Side-chain swaps in a nanobody against an archaeal AAA+ lid domain protein

The target was an AAA ATPase AAA+ lid domain-containing protein from Archaea.

Target sequence: MPELAARKEIFKIHLEKYKNALKEDIQTLTERLSNKTEDFSGADIESVCREATMAGMREFLGTMEGKEPEKLEGVKFVEYEDFIDAIQEVEEKKERFEEGKRRSEQLAYL

Starting nanobody, numbered sequentially like the target: DVQLQESGGGLVQAGGSLRLSCAASGSLSDMIMTGWWRQAPGKEREFVARILLFGLTELADSVKGRFTISIDSAENTLALQMNRLKPEDTAVYYCFARGNGSYWGQGTQVTVSS

The predicted pose of the binder on its target:
């Protein structure tokens, strides 16, 4: 499992190409997210970034429909809350996986 | 700074097809959004089709089922396949990309005769 500094760099790698769509500065955001993702693998972090940016994009599209693209130049639409929601979803998936593992181990003892 | 250049426009009879292509000097797969807008004489520029993060696509209701949008990452081109064209599709079609900034092509004329 990557440590705090490594998690920060993994977040930067996945968010760099979207940094101009992030509401927060990428350095500040990646630091905050790395502090909330102890025990996250590199794959977990990739999932968080993918899910958060997709959620922010879908919300943005709901507000953009029918608008001129040039009026939306520089719009930042991925919010911190998108990442927090994505972290929660990944945590829930990890918990379901651990429950399934425990049940399988229980069945193996029968 | 990304340069966008459209091609493939022209004159076509109603019911016909055209394929527009947009060549880019920067990587289209790295953009937040790429797409096609169009502007008919005397009208405001309107959305046609776009590709978003992770390949999510959207098309305007007026072109759903008739138009298809795609990126060829190897060729670094954005394409718009236009089928069953109607006279109301007549417009200048613009390629658009948003990354660190917003970039527009020069436009290509599509004329659909009745």
């Amino acid at each position: 499992m990557p440590e705090l500094a490594a998690r920060k760099e993994i977040f930067k790698i996945h968010l760099e190409k979207y940094k101009n769509a992030l509401k927060e500065d990428i350095q500040t955001l990646t630091e905050r997210l790395s502090n909330k993702t102890e025990d996250f693998s590199g794959a977990d972090i990739e999932s968080v970034c993918r899910e958060a940016t997709m959620a922010g994009m879908r919300e943005f599209l709901g507000t953009m429909e029918g608008k001129e693209p040039e009026k939306l130049e520089g719009v930042k639409f991925v919010e911190y809350e998108d990442f927090i929601d994505a972290i929660q979803e990944v945590e829930e998936k990890k918990e379901r996986f651990e429950e399934g593992k425990r049940r399988s181990e229980q069945l193996a003892y029968l | 700074d990304v340069q966008l250049q459209e091609s493939g426009g022209g004159l076509v009879q109603a019911g016909g097809s055209l394929r527009l292509s947009c060549a880019a000097s920067g990587s289209l797969s790295d953009m937040i959004m790429t797409g096609w807008w169009r502007q008919a004489p005397g009208k405001e520029r309107e959305f046609v089709a776009r590709i978003l993060l992770f390949g999510l696509t959207e098309l305007a209701d007026s072109v759903k089922g008739r138009f298809t949008i795609s990126i060829d990452s190897a060729e670094n081109t954005l394409a718009l396949q236009m089928n069953r064209l109607k006279p109301e599709d007549t417009a200048v079609y613009y390629c658009f990309a948003r990354g660190n900034g917003s970039y527009w092509g020069q436009g290509t004329q599509v004329t659909v005769s009745s």

The structures were computed, so every binding effect here is a prediction rather than a measurement.

The first round tried I32V in the nanobody's CDR1. The starting template had no reliable pose, so I32 had no assignable partners. Basically, I32V pushed predicted binding downward. The variant had no reliable pose either, leaving the drop unexplained.

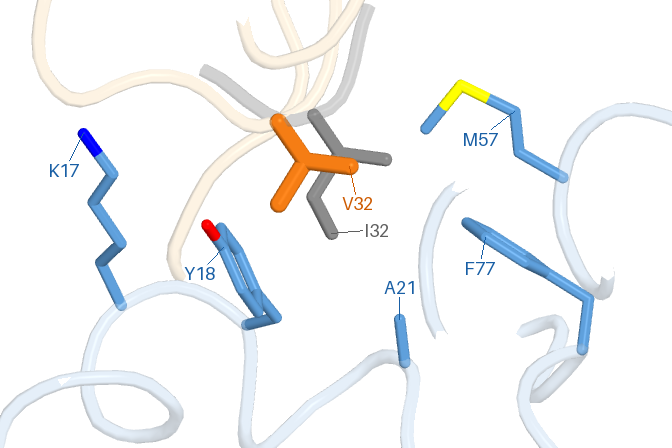
I32V near target K17, Y18, A21, M57 and F77, with the old side chain gray, the new one orange and target residues blue. Here and below, any dashes link polar atoms that lie close in one sampled model; a bond that most other predictions lack is treated as absent in the text.

Next came D30N, at another CDR1 position without defined contacts. The modelled interaction between the target and the D30N variant was essentially unaffected. Removing the charge did not settle the pose, and the template stayed.

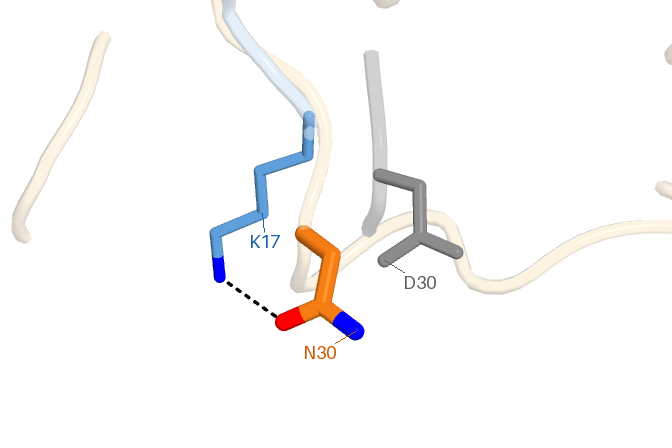
D30N beside target K17.

Round three combined G55E and E58D in CDR2 with G101K in CDR3, again with no known contacts to lose. The three together: a better predicted binder, and the new template. A credible pose appeared, with E55 forming a salt bridge to target K17 and a hydrogen bond to target Y18. D58 lay against target L61, while K101 found no steady partner. Glutamate's reach and charge make E55 a plausible contributor, but no swap was tested alone.

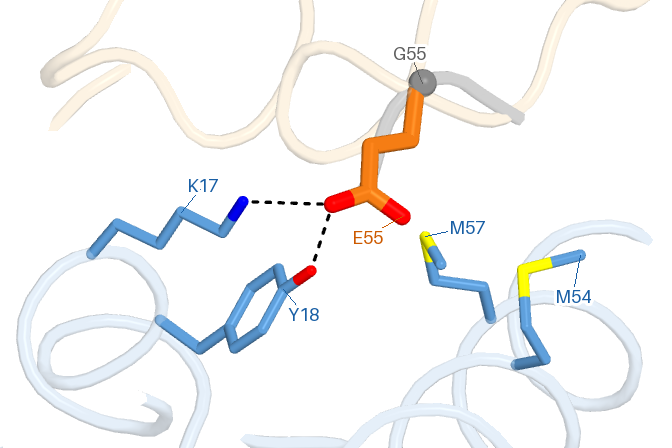
G55E with target K17, Y18, M54 and M57, the old binder laid onto the new pose.

R98L replaced a CDR3 arginine that hydrogen-bonded to the backbone of target L72 and rested against target E73. Basically, R98L pushed computed binding sharply upward, and it was kept. Leucine packed against both residues. Binder G99 gained a backbone-to-backbone hydrogen bond with target G74, while binder L52 and S102 reached target M64 and E70, respectively. A shorter, nonpolar side chain probably suited target L72 and let the loop settle closer.

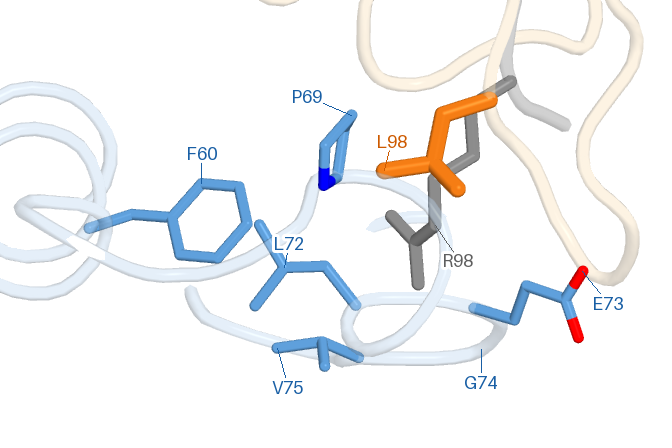
R98L among target F60, P69, L72, E73 and G74.

I32M, F96Y and S102E came together. On the target, I32 had touched N20, A21, F60 and F77, F96 had touched P69, and S102 had met E70 and hydrogen-bonded to E73. The predicted interaction suffered badly, and the set was dropped. M32 kept only target A21 and F77, Y96 grazed target L72, and E102 bonded to that leucine's backbone instead of E73. Binder D30 also lost its backbone hydrogen bond to target N20. The larger side chains may have fitted poorly, though their effects could not be separated.

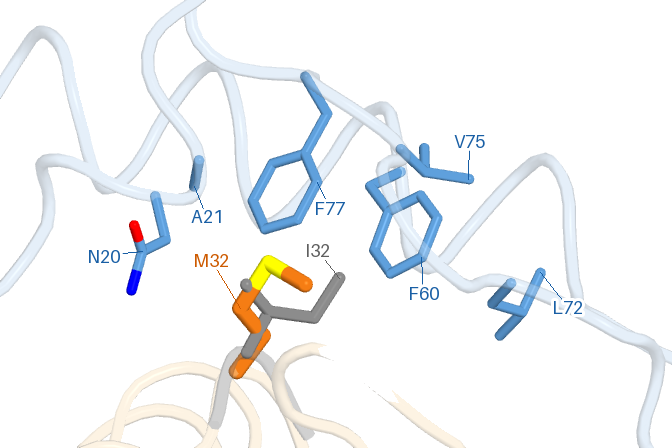
I32M with target N20, A21, F60 and F77.

L98A shortened the leucine lying against target L72 and E73. The result: a much worse predicted binder, so leucine stayed. Alanine hardly reached L72, and binder M33 and R50 came away from target M64. This suggested that leucine supplied useful bulk, beyond simply removing arginine's charge.

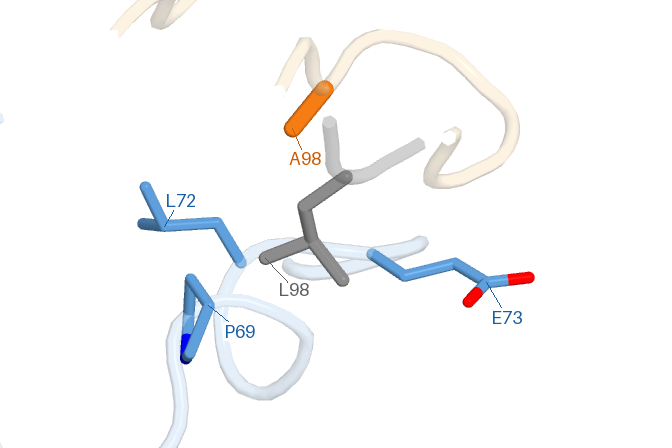
L98A near target P69, L72 and E73.

L98H put a polar ring at the same contact with target L72 and E73. Basically, it drove modelled binding far downward and was discarded. Histidine still touched both residues, but the pose shifted and binder G99 lost its bond to target G74. Shape and polarity apparently mattered as well as reach.

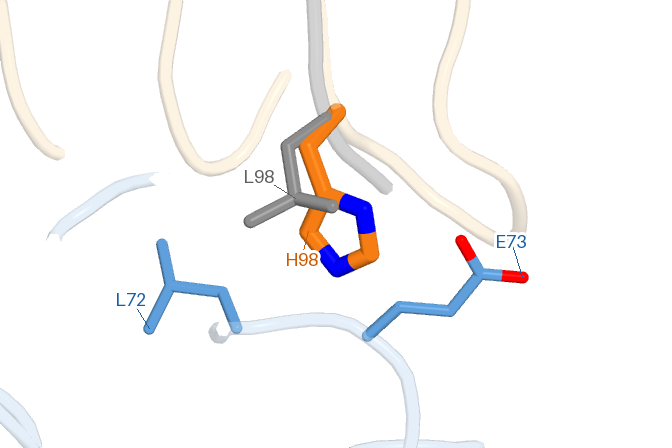
L98H with target L72 and E73, the old binder laid onto the new pose.

Round eight made R50D, L56Y and L98F. Binder R50 had touched target M64, L56 had spanned target M54, M57, R58 and L61, and L98 had met target L72 and E73. The computed interaction suffered heavily, leaving the template unchanged. In a shifted pose, D50 formed a salt bridge with target K67 and F98 retained leucine's partners, but Y56 kept only M54. Binder contacts with target N20 and A21 were also lost. The new bridge seemingly could not repay the lost packing, though no single swap could be blamed.

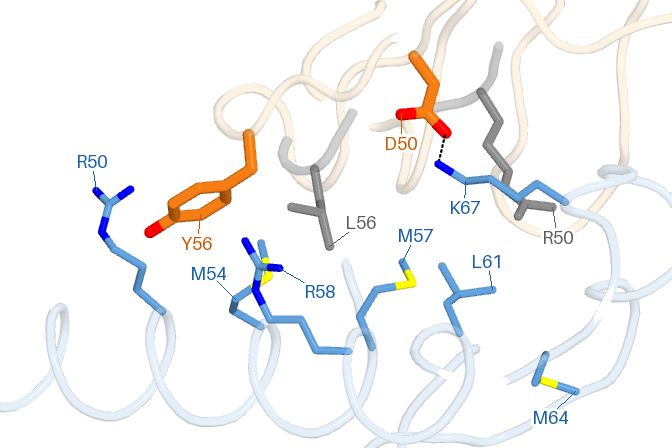
Binder swaps L56Y and R50D with target M54, M57, R58, L61, M64 and K67.

N100R changed a residue that only brushed target E73, G74 and K76. The verdict: no real change in predicted binding, and no new template. Arginine merely skimmed E73 and G74, probably too peripheral for its charge to count.

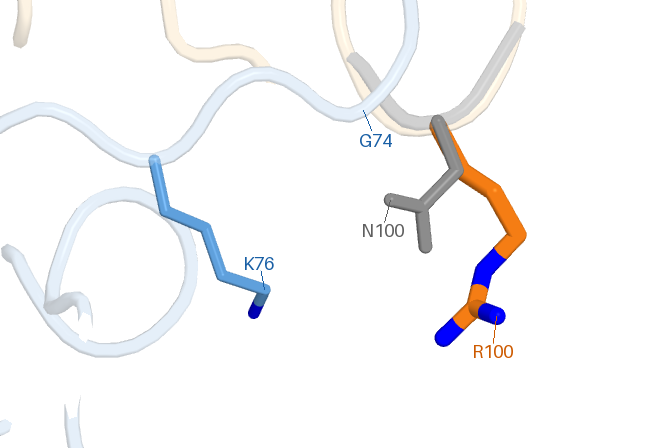
N100R near target G74 and K76.

L52Y, F96Y and L98S followed. L52 had nestled among target M57, F60, L61 and M64, with F96 on target P69 and L98 on target L72 and E73. Basically, the trio moved predicted binding almost nowhere and was not kept. The pose shifted, placing Y52 against target M57, L61 and L72. Y96 and S98 hydrogen-bonded to the backbones of target E70 and L72, respectively, and binder R50 formed a salt bridge with target E68. These polar contacts may have offset the lost packing, so leucine at 98 was not indispensable in every setting.

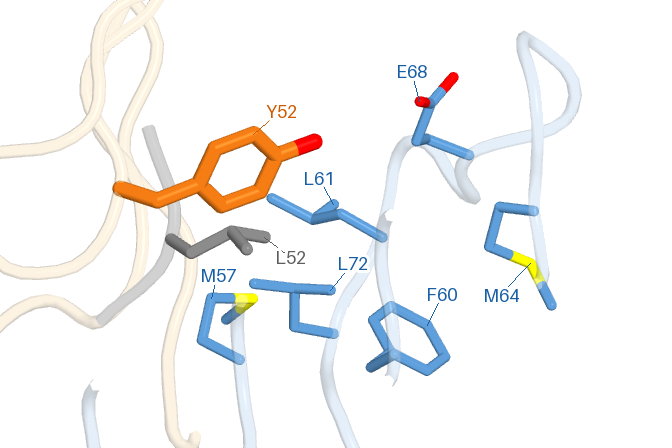
L52Y among target M57, F60, L61, M64, E68 and L72.

Round eleven tried M33Q, E55I and N100Q. M33 had touched target M64, E55 had bonded to target K17 and Y18, and N100 had lightly brushed the target loop around G74. The modelled interaction suffered greatly, and the template stood. The pose moved, with Q33 bonding to the backbone of target P69, I55 resting on target M54 and Q100 grazing target E73. Isoleucine cannot replace glutamate's polar bonds, a plausible cost that this combination did not isolate.

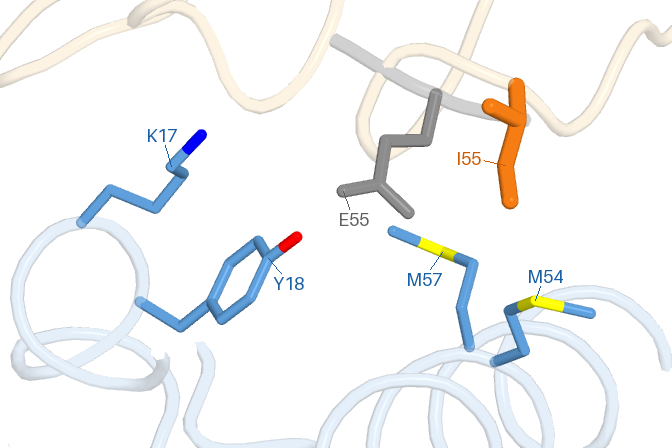
E55I with target K17, Y18, M54 and M57.

L52I moved the branch point of the side chain facing target M57, F60, L61 and M64. The outcome: a better predicted binder, which became the template. Isoleucine kept those partners and added target F77, while binder E55 gained packing against target M57. The new shape likely fitted this hydrophobic patch more fully without adding volume.

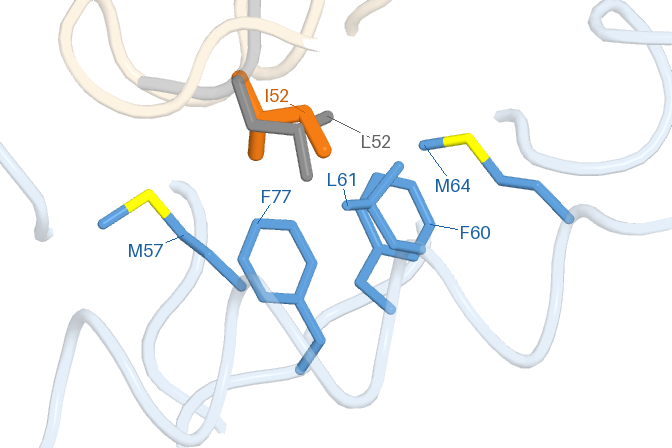
L52I among target M57, F60, L61, M64 and F77.

I32V was then tried on this template, where I32 touched target N20, F60 and F77. Basically, it pushed predicted binding upward and was carried forward. Valine kept N20 and F77 and traded F60 for target A21, perhaps seating CDR1 more comfortably against that helix. The same swap had hurt the starting design, so its value apparently depended on the surrounding interface.

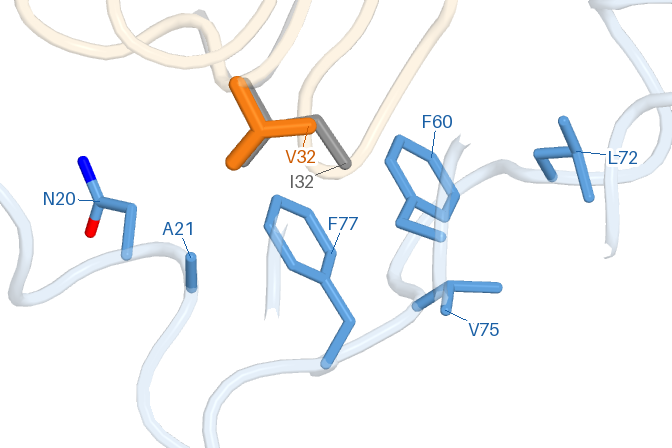
I32V with target N20, A21, F60 and F77.

D58F replaced the aspartate lying against target L61. The computed interaction between the target and the D58F variant suffered, so aspartate stayed. Phenylalanine found no partner beyond L61, and binder L56 lost target R58, although binder R45 gained a salt bridge to target E68. The ring may have disturbed neighbouring packing while adding little itself.

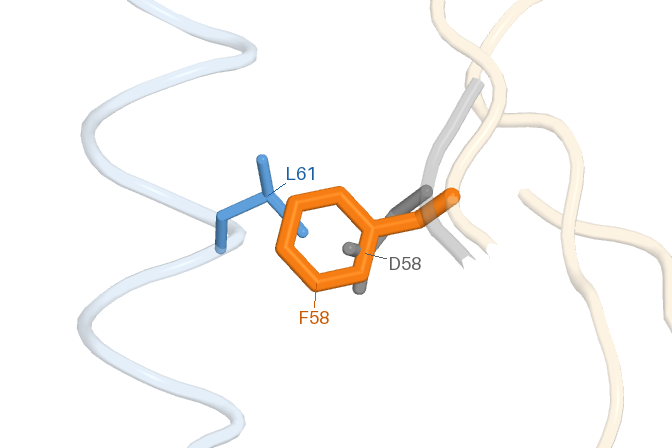
D58F beside target L61.

K101Y altered a lysine in glancing contact with target E73. Tyrosine there: about the same predicted binding, and the template was retained. The ring's contact was just as faint, suggesting that this position contributed little directly.

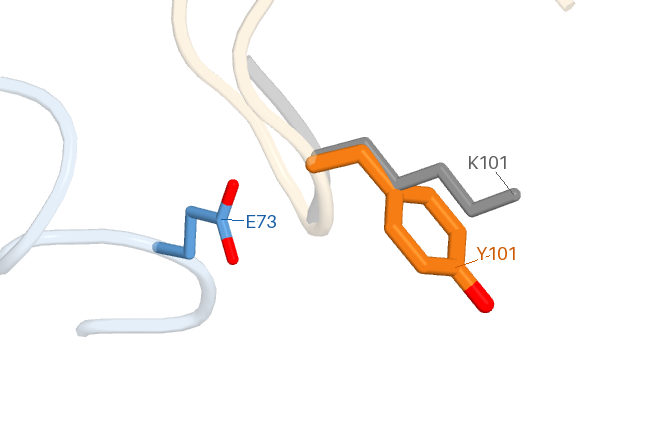
K101Y beside target E73.

Another round combined L53K, G99R and S102T. L53 had packed against target Y18, A21, M57 and F77, G99 had bonded to target G74, and S102 had engaged target E70 and E73. Basically, the set pushed modelled binding downward and was dropped. K53 hydrogen-bonded to target N20 and the backbone of target K17, but gave up A21 and F77. R99 had no steady contact, while T102 preserved the bonds to E73. Lost hydrophobic packing and the missing G74 bond were both plausible causes, neither tested alone.

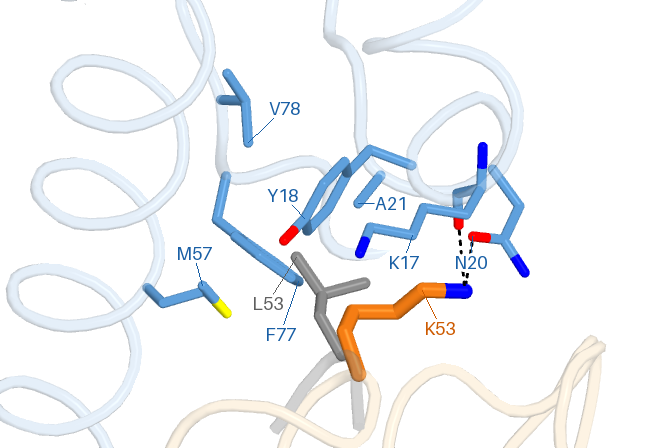
L53K with target K17, Y18, N20, A21, M57 and F77.

The best design overall carried I32V, L52I, G55E, E58D, R98L and G101K, and was predicted to bind far better than the start.

Its sequence: DVQLQESGGGLVQAGGSLRLSCAASGSLSDMVMTGWWRQAPGKEREFVARIILFELTDLADSVKGRFTISIDSAENTLALQMNRLKPEDTAVYYCFALGNKSYWGQGTQVTVSS

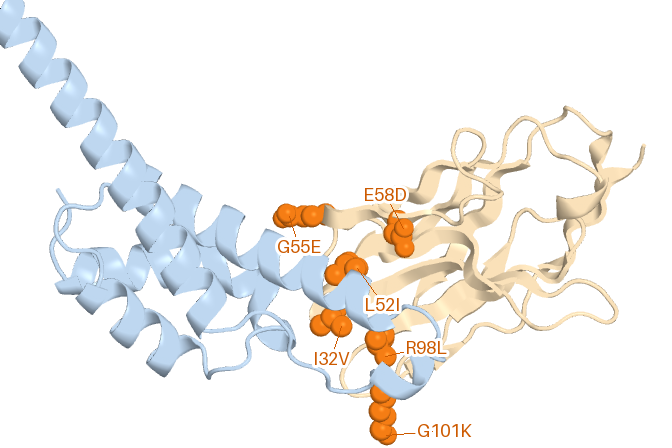
The whole final complex, with the target pale blue, the binder pale orange and side chains that differ from the start as orange spheres.

For this target, the predictions favored a core of branched aliphatic side chains. Binder I52 and L53 covered the target patch around M57 and F77, L56 lay on target M57 and R58, V32 met target N20, A21 and F77, and L98 sat against target L72 and E73. Around that core, the favored design had an acid at 55 for target K17 and Y18, glycine at 99 pairing with target G74, and a small hydroxyl side chain at 102 for target E73. Binder M33 and R50 flanked target M64, and the binder's aromatic W37, F96 and W104 gathered around target P69.

The predictions argued against arginine, alanine or histidine at binder position 98, and phenylalanine at 58. Combined swaps gave weaker grounds for avoiding methionine at 32, charge at 53, loss of the acid at 55 and extra bulk at 56 or 99. The single swaps at 100 and 101 made little predicted difference.